# Side-chain changes in a nanobody directed at a bacterial DUF302 protein

The starting design was a 120-residue nanobody (VHH), modeled against a bacterial DUF302 domain-containing protein. All structures and binding effects described here were computed, and none was tested experimentally.

Target sequence: MEYALKKETSLSYEEALQKLPELLKEQGFGVLTEIDVKETLKKKLDVDYDKYKILGACNPKFAYKALSNEPEVGVLLPCNVVVHEKDGKTMIMAFNPINIGQMSDNPTLKELGTEVKSAFEQIFAKIPG

Starting nanobody sequence: QVQLQESGGGLVQAGGSLRLSCAASGRTSSISVMAWFRQTPGKEREFVAAINIKGGSTLYADSVKGRLTISRGNAKNTVSLQMNVLKPDDTAVYYCAALQFEGGEYKNYWGQGTQVTVSS

In silico complex, binder last:
């Protein structure tokens, strides 16, 4: 089971970052956090990395249900969505939420993982490729 | 590796109905979503509707809600788009798309399109 769901897009890095919040919102996800990895690595280590941004996306209904059933699941939240540009190609990646259900025997987390994956597949279907 | 064939397009009067169909062939075992997009000349393709093959969840563009219905067809790897109460603004080439998942990566496949023309 892959830990990352991936799709190459014809969008530029900047276009992907503009479009993803709208696509996420259609599925009930808001972007709560951002980490600019290129900027962070330059600042902390003085190294030049690729354009790479992590978006912490949260659907409050899914998060509440998961945390109410198993507080420990918070170490896997929020759902990270990544945009990475290298050699002129833009890749969009997301944590594979089926893995939450495989890490836990809790049936509710298995169902939620399936629901989140279905939502991400609707998002990926709308990303230009 | 995946081929998509649309059918069912044509000319229809405003207020009328059409049913589009799309059949997938080739390496179809890992198709996760099938969808319809549409395009008018000089504009970008516009999302219309999608369905998750597993579970049957659907998503619709706001402009078509309540009038168009996507469903899984009787044949495996087939979807249809029931189009009711058609308006001239629905005139477009309709494209079927499939989202395939292999090796952790999603790819889209596209059909050649079928013309829908709604006359006033």
């Amino acid at each position: 089971m892959e830990y990352a769901l991936k799709k190459e897009t014809s969008l530029s890095y900047e276009e992907a970052l503009q479009k993803l919040p709208e696509l996420l919102k259609e599925q009930g996800f808001g972007v709560l956090t951002e980490i600019d990895v290129k900027e962070t690595l330059k600042k902390k280590l003085d190294v030049d990395y690729d354009k790479y941004k992590i978006l912490g996306a949260c659907n409050p209904k899914f998060a509440y249900k998961a945390l109410s059933n198993e507080p420990e699941v918070g170490v896997l939240l929020p759902c990270n969505v990544v945009v990475h540009e290298k050699d002129g190609k833009t890749m969009i990646m997301a944590f594979n939420p089926i893995n939450i259900g495989q890490m836990s025997d809790n049936p509710t987390l298995k169902e939620l993982g399936t629901e989140v994956k279905s939502a991400f597949e609707q998002i990926f279907a709308k990303i230009p490729g | 590796q995946v081929q998509l064939q649309e059918s069912g397009g044509g000319l229809v009067q405003a207020g009328g109905s059409l049913r589009l169909s799309c059949a997938a062939s080739g390496r179809t075992s890992s198709i996760s979503v099938m969808a319809w997009f549409r395009q008018t000349p000089g504009k970008e393709r516009e999302f219309v509707a999608a369905i998750n093959i597993k579970g049957g969840s659907t998503l619709y563009a706001d402009s078509v809600k309540g009038r168009l219905t996507i469903s899984r067809g009787n044949a495996k790897n087939t979807v249809s788009l029931q189009m009711n109460v058609l308006k001239p603004d629905d005139t477009a080439v309709y494209y079927c798309a499939a989202l395939q998942f292999e090796g952790g990566e999603y790819k889209n496949y596209w059909g050649q399109g079928t013309q829908v023309t709604v006359s006033s």

Numbering runs sequentially along each chain, not by an antibody scheme. The nanobody sat across the target's C-terminal helix and an N-terminal strand. Its Val33 (CDR1) and framework Phe47 lay against the helix, where Asn52 and Ser57 (CDR2) formed hydrogen bonds. In CDR3, Leu99 also met the helix, Tyr106 spanned helix and strand, and Glu105 and Asn108 reached the strand.

Each variant was compared with the parent sequence, the best design up to that point. All changes were in the nanobody.

## p.Gly103Leu

Given p.Gly103Leu, predicted binding rose. Neither residue at this CDR3 position held a lasting contact with the target, although nanobody Asn52 newly rested against target Ser118. The contacts offered no direct explanation for the gain. This variant became the parent sequence.

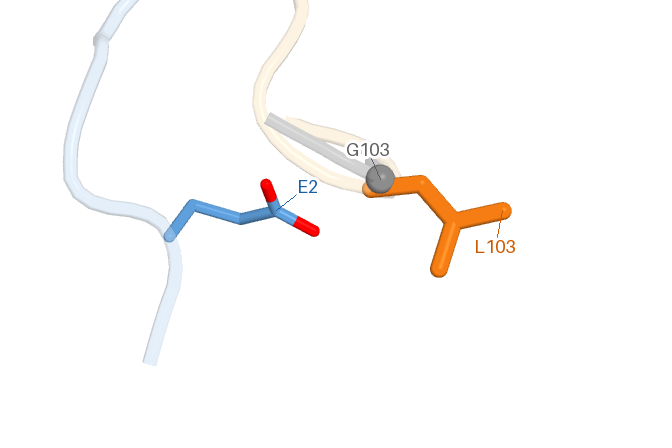
The p.Gly103Leu change near target Glu2, with the old residue in gray, the new in orange and the target in blue. In every panel, a dashed line is a polar contact in that particular model; a bond that most other predictions lack is treated as absent in the text.

## p.Asn52Glu, p.Gly55Leu, p.Leu103Gly and p.Glu105Tyr

Together, these changes strengthened modeled binding. In CDR2, Leu55 covered target Thr114, Glu115 and Ser118, which glycine had not engaged. Glu52 hydrogen-bonded to target Ser118, but gave up asparagine's bond to Gln122 and lay near the like-charged Glu121. In CDR3, Tyr105 kept the contact with target Lys6, added Met91 and removed a negative charge near Glu8.

Greater surface burial and less repulsion at the strand may have helped, though no change was isolated. All four were carried forward, returning position 103 to glycine.

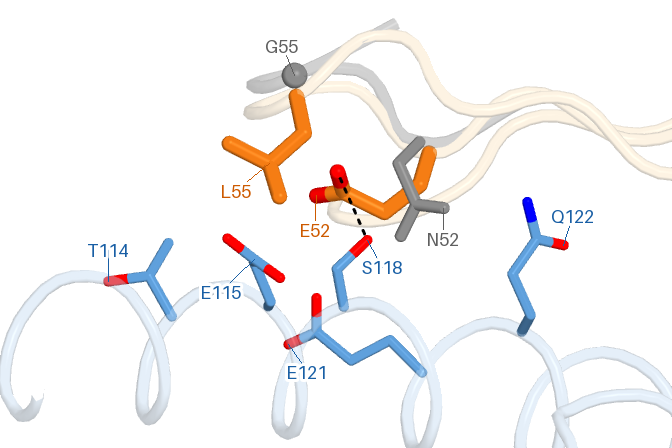
The p.Asn52Glu and p.Gly55Leu changes beside target Thr114, Glu115, Ser118, Glu121 and Gln122.

## p.Val33Tyr, p.Leu59Gln, p.Gly104Trp and p.Asn108Tyr

In this variant, predicted recognition of the target was far poorer, and the nanobody could not be placed reliably. In the parent sequence, Val33 had fitted against target Glu121 and Ala125, and Asn108 had hydrogen-bonded to Lys7 and the backbone of Ala125 and Gly129. Leu59 and Gly104 had only grazed the target. Three new aromatic rings may have crowded the interface, and the set was discarded.

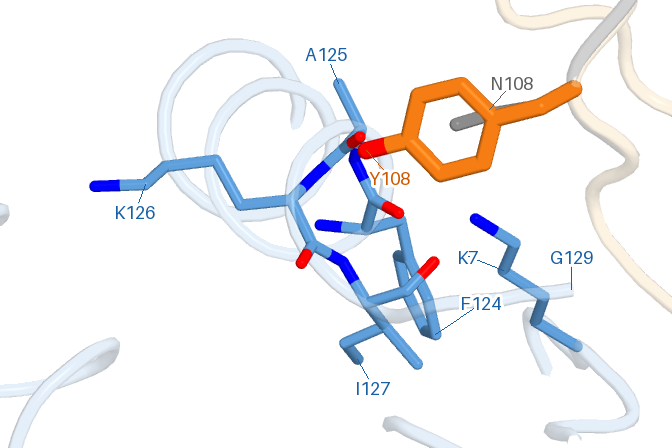
The p.Asn108Tyr change, overlaid on the parent pose, with target Lys7, Phe124, Ala125 and Gly129.

## p.Ser32Ala

No appreciable effect on affinity was expected from p.Ser32Ala. Serine and alanine both lay against target Glu121, suggesting that this CDR1 contact did not need the hydroxyl. The parent sequence was kept.

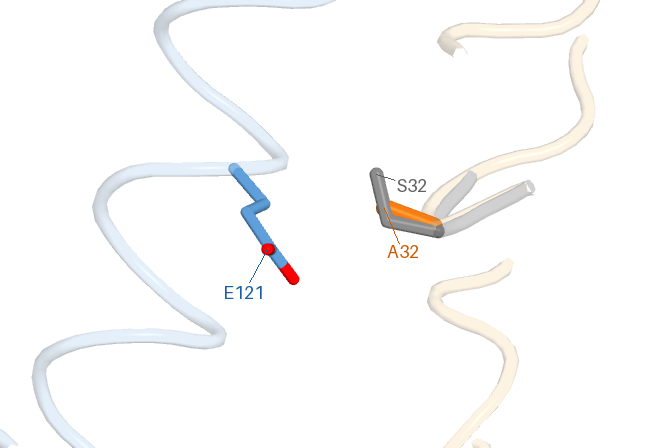
The p.Ser32Ala change beside target Glu121.

## p.Ser32Arg, p.Thr58Ile and p.Asn108Phe

With these changes, computed binding dropped sharply and no dependable complex emerged. Arginine might have paired with target Glu121, but was much longer than the serine it replaced. Thr58 had only brushed target Gln122. Phenylalanine lacked the amide with which Asn108 could bond to target Lys7, a plausible but unisolated cause. None was retained.

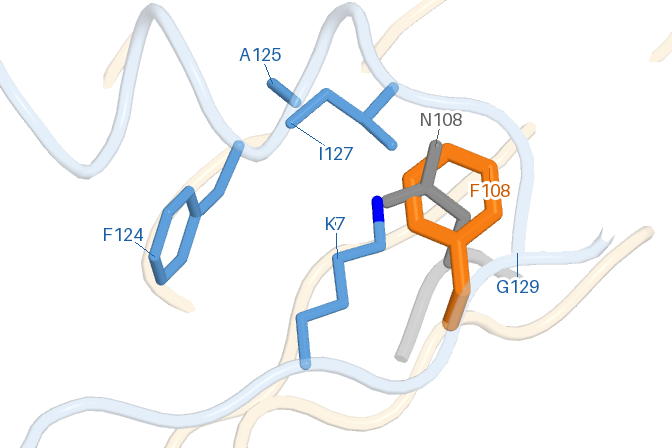
The p.Asn108Phe change near target Lys7, Phe124, Ala125 and Gly129.

## p.Tyr106Trp

This single change greatly weakened predicted binding and left the nanobody's placement uncertain. Tyr106 had nestled among target Leu5, Lys7, Glu121 and Phe124, hydrogen-bonding to Glu121 and pairing its backbone with Lys6. The larger indole, lacking a hydroxyl, probably could not reproduce that fit between strand and helix. Tyrosine stayed.

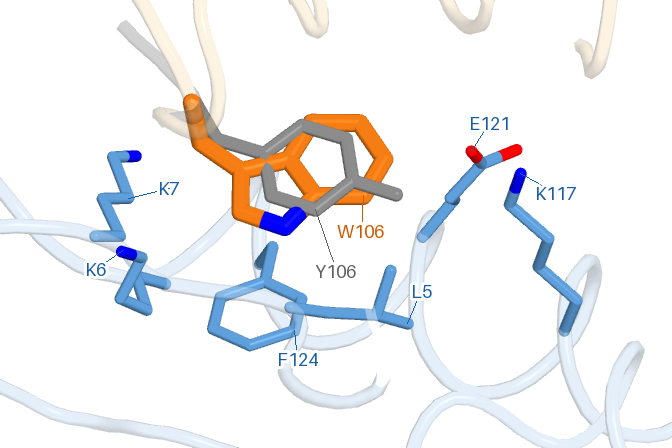
The p.Tyr106Trp change, overlaid on the parent pose, among target Leu5, Lys6, Lys7, Glu121 and Phe124.

## p.Glu52Gln, p.Lys54Tyr and p.Tyr106Gly

Modeled recognition was poorer in this variant. Gly106 preserved the backbone bond to target Lys6 but lost all of tyrosine's side-chain contacts. Gln52 hydrogen-bonded to target Glu121 instead of Ser118, while Tyr54 touched Thr114 as lysine had. Nanobody Phe101 newly met target Phe124, and Asn108 lost its backbone bond to Gly129. The missing ring at 106 seemed the likeliest cause, and the parent sequence stood.

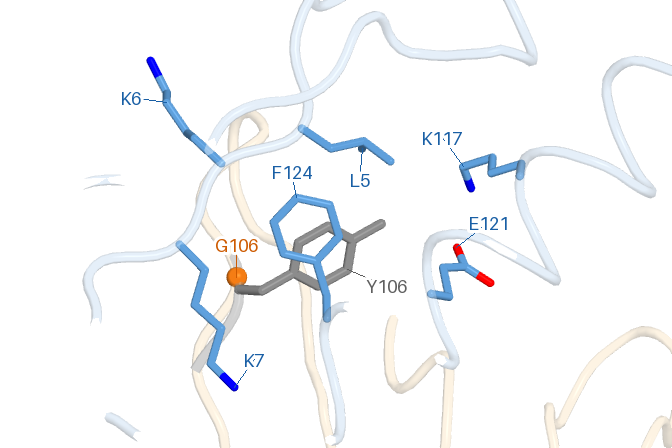
The p.Tyr106Gly change with target Leu5, Lys6, Lys7, Glu121 and Phe124.

## p.Val33Ala, p.Ile51Val and p.Ser57Arg

The predicted effect on affinity was strongly detrimental. Ala33 lost target Glu121 and scarcely reached Ala125, while Val51 gave up a marginal contact with Gln122. Arg57 kept the backbone bond to target Gln122 but exchanged Ser118 for Gln27 as a partner. Nanobody Ser32, Glu52 and Leu55 each lost a helix contact, although Leu59 gained one with Lys126. The fit along the helix apparently loosened, and the variant was dropped.

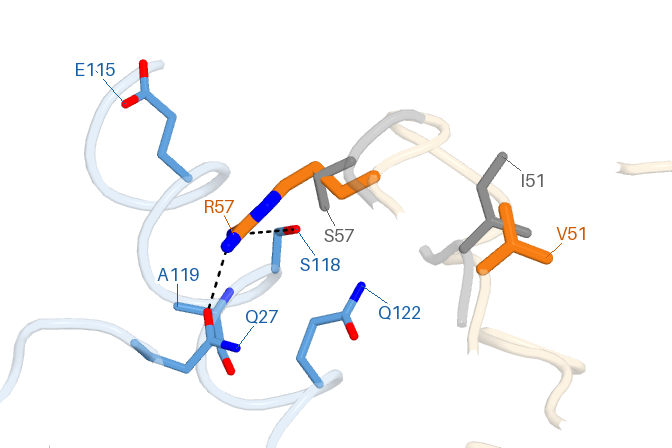
The p.Ser57Arg and p.Ile51Val changes near target Gln27, Ser118 and Gln122.

## p.Val33Thr, p.Glu52Gln, p.Ser57Arg and p.Tyr105Asp

Given these changes, modeled binding fell steeply despite new polar bonds. Thr33 and Gln52 hydrogen-bonded to target Glu121, and Asp105 formed a salt bridge with Lys6. However, position 33 no longer lay against target Ala125, Arg57 lost the backbone bond to Gln122, and Asp105 did not reach Met91. Nanobody Lys54 and Leu55 also left target Thr114. Polar bonds, which must compete with water, may have been a poor exchange for close packing. The set was not adopted.

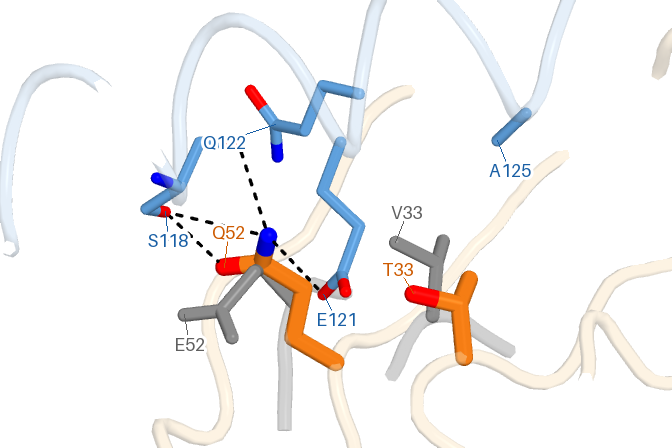
The p.Glu52Gln and p.Val33Thr changes beside target Ser118, Glu121, Gln122 and Ala125.

## p.Ser29Leu

The p.Ser29Leu change left predicted binding essentially as it was. Neither side chain at this CDR1 position consistently reached the target, so the added hydrophobic surface apparently had no partner. Serine was retained.

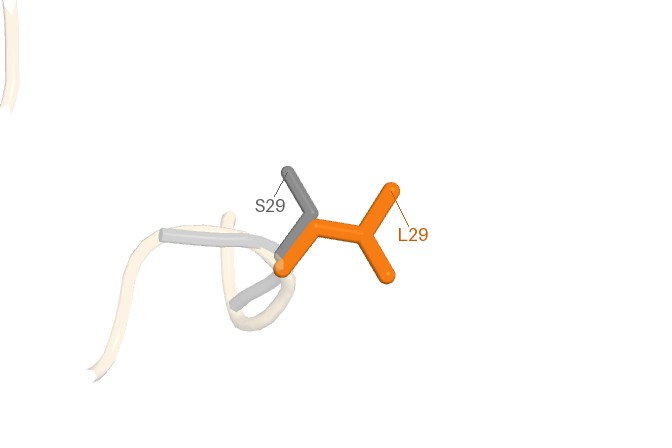
The p.Ser29Leu change, with no target residue close enough to be drawn.

## p.Glu52Phe, p.Leu55Gly, p.Tyr105Phe and p.Tyr106Asp

Computed recognition was much poorer here, with no trustworthy binding orientation. The changes removed the Glu52 side chain that bonded to target Ser118, the leucine covering the helix, and the hydroxyl of Tyr105. Aspartate also replaced the ring at 106 with a negative charge, potentially close to target Glu121. Their separate costs could not be resolved, and none was kept.

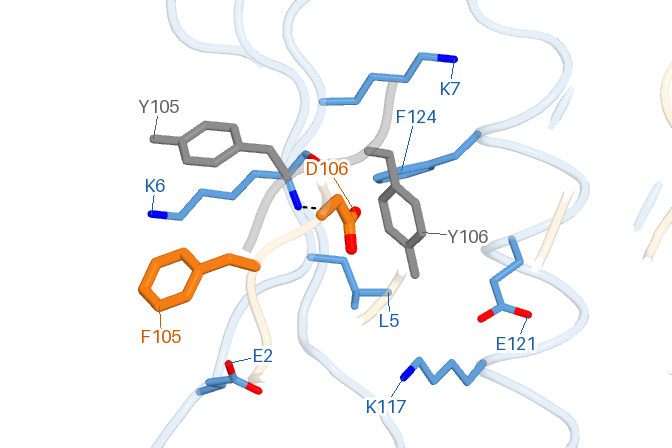
The p.Tyr106Asp and p.Tyr105Phe changes near target Leu5, Lys6, Lys7, Glu121 and Phe124.

## p.Glu52Asp, p.Gly104Tyr and p.Tyr106Pro

The expected effect on affinity was severely detrimental, and the modeled complex was unreliable. Proline had neither tyrosine's aromatic ring nor a backbone NH, so it may have disturbed both the packing and the pairing with target Lys6. Tyr104 added bulk near that strand, and the shorter Asp52 may have fallen short of target Ser118. The parent sequence remained.

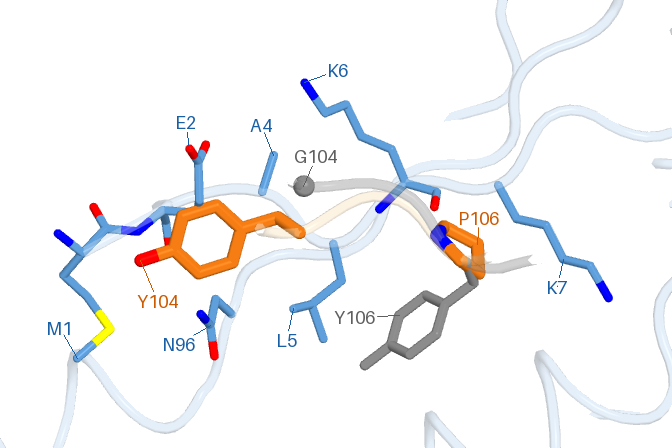
The p.Tyr106Pro and p.Gly104Tyr changes, overlaid on the parent pose, beside target Ala4, Leu5, Lys6 and Lys7.

## p.Met34Ile, p.Lys54Leu and p.Leu55Phe

With these changes, predicted binding dropped markedly. Phe55 met target Thr114, Glu115 and Ser118 just as leucine had, Leu54 made only faint contact with Thr114, and position 34 remained away from the target. These small differences did not account for so large a loss. The variant was set aside.

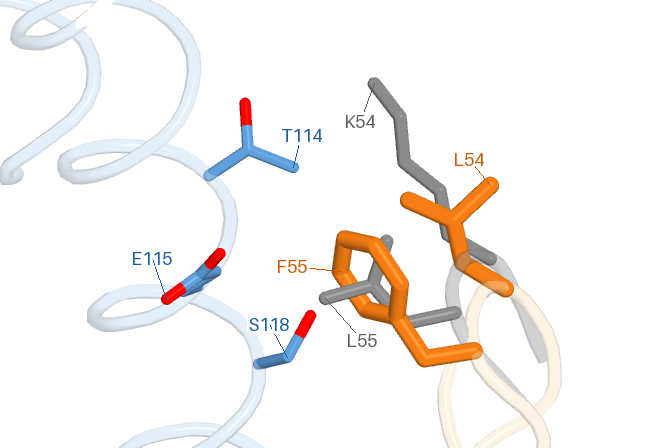
The p.Leu55Phe and p.Lys54Leu changes against target Thr114, Glu115 and Ser118.

## p.Ser32Ala, p.Phe101Gly and p.Asn108Asp

This combination strengthened modeled binding. Asp108 turned the hydrogen bond with target Lys7 into a salt bridge and bonded to the Gly129 backbone, though no longer to Ala125. Nanobody Leu99 also gained contact with target Lys7. Ala32 still lay against target Glu121 and had been neutral alone, while neither residue at 101 engaged the target steadily. Charge pairing was therefore a plausible explanation, but an effect of Gly101 on loop shape could not be excluded. This variant became the parent sequence.

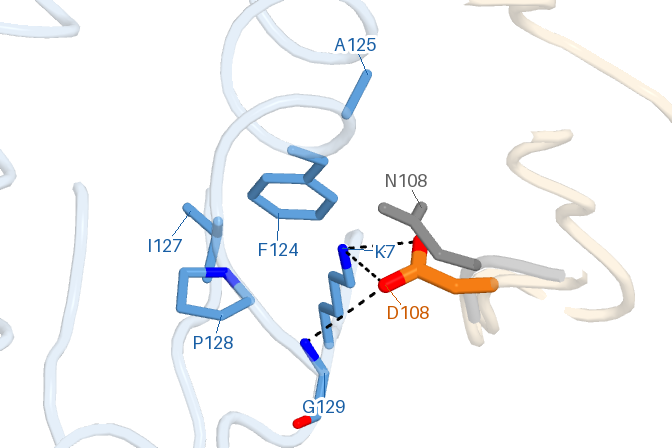
The p.Asn108Asp change with target Lys7, Ala125 and Gly129.

## p.Val33Ile, p.Ala50Leu and p.Leu99Val

In this variant, predicted recognition was poorer. The shorter Val99 kept target Ala125 but lost Lys7, Glu121 and Phe124. Ile33 and Leu50 both pressed against target Gln122, while nanobody Glu52 lost its contacts with Ser118 and Gln122. The added bulk may have displaced Glu52 while valine left a gap beneath CDR3. The parent sequence was kept.

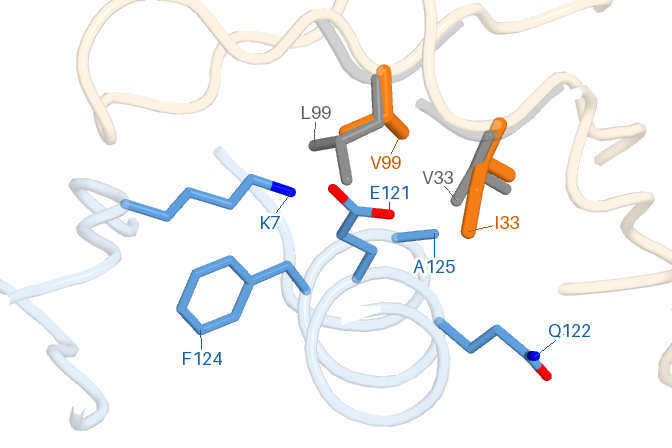
The p.Val33Ile and p.Leu99Val changes beside target Lys7, Glu121, Gln122, Phe124 and Ala125.

## The resulting design and the preferences of the target

The best design carried p.Ser32Ala, p.Asn52Glu, p.Gly55Leu, p.Phe101Gly, p.Glu105Tyr and p.Asn108Asp. It was predicted to bind far better than the starting design, with a confidently modeled interface.

Final nanobody sequence: QVQLQESGGGLVQAGGSLRLSCAASGRTSSIAVMAWFRQTPGKEREFVAAIEIKLGSTLYADSVKGRLTISRGNAKNTVSLQMNVLKPDDTAVYYCAALQGEGGYYKDYWGQGTQVTVSS

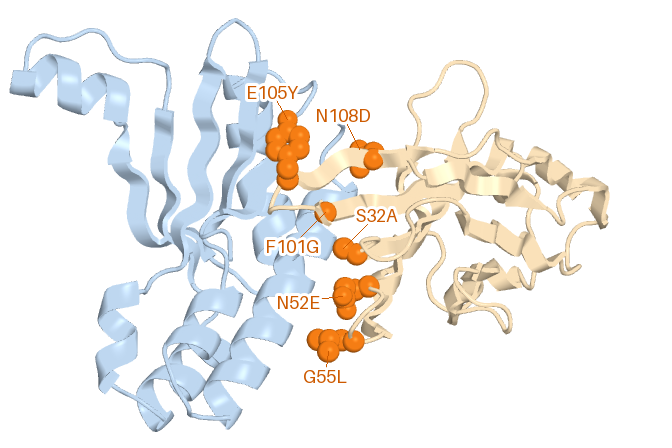
The final complex, with the target in pale blue, the nanobody in pale orange and side chains differing from the start as orange spheres.

The predictions favored a nanobody that held strand and helix together. The clearest preference was for Tyr106, lying against target Leu5, Lys7, Glu121 and Phe124, with Leu99 filling the space alongside. At the strand, they favored Tyr105 against target Lys6 and Met91, Asp108 opposite Lys7, and backbone pairing from Gly104 and Tyr106 to Lys6. Along the helix, they favored a small residue at 32, valine at 33, leucine at 55, and Glu52 and Ser57 bonding to target Ser118.

The predictions disfavored every tested replacement of Tyr106, including the aromatic tryptophan. On weaker evidence, drawn from combined changes, they also disfavored rings at 104 or 108, arginine at 57, a shorter side chain at 99, and polar bonds gained at the expense of close packing.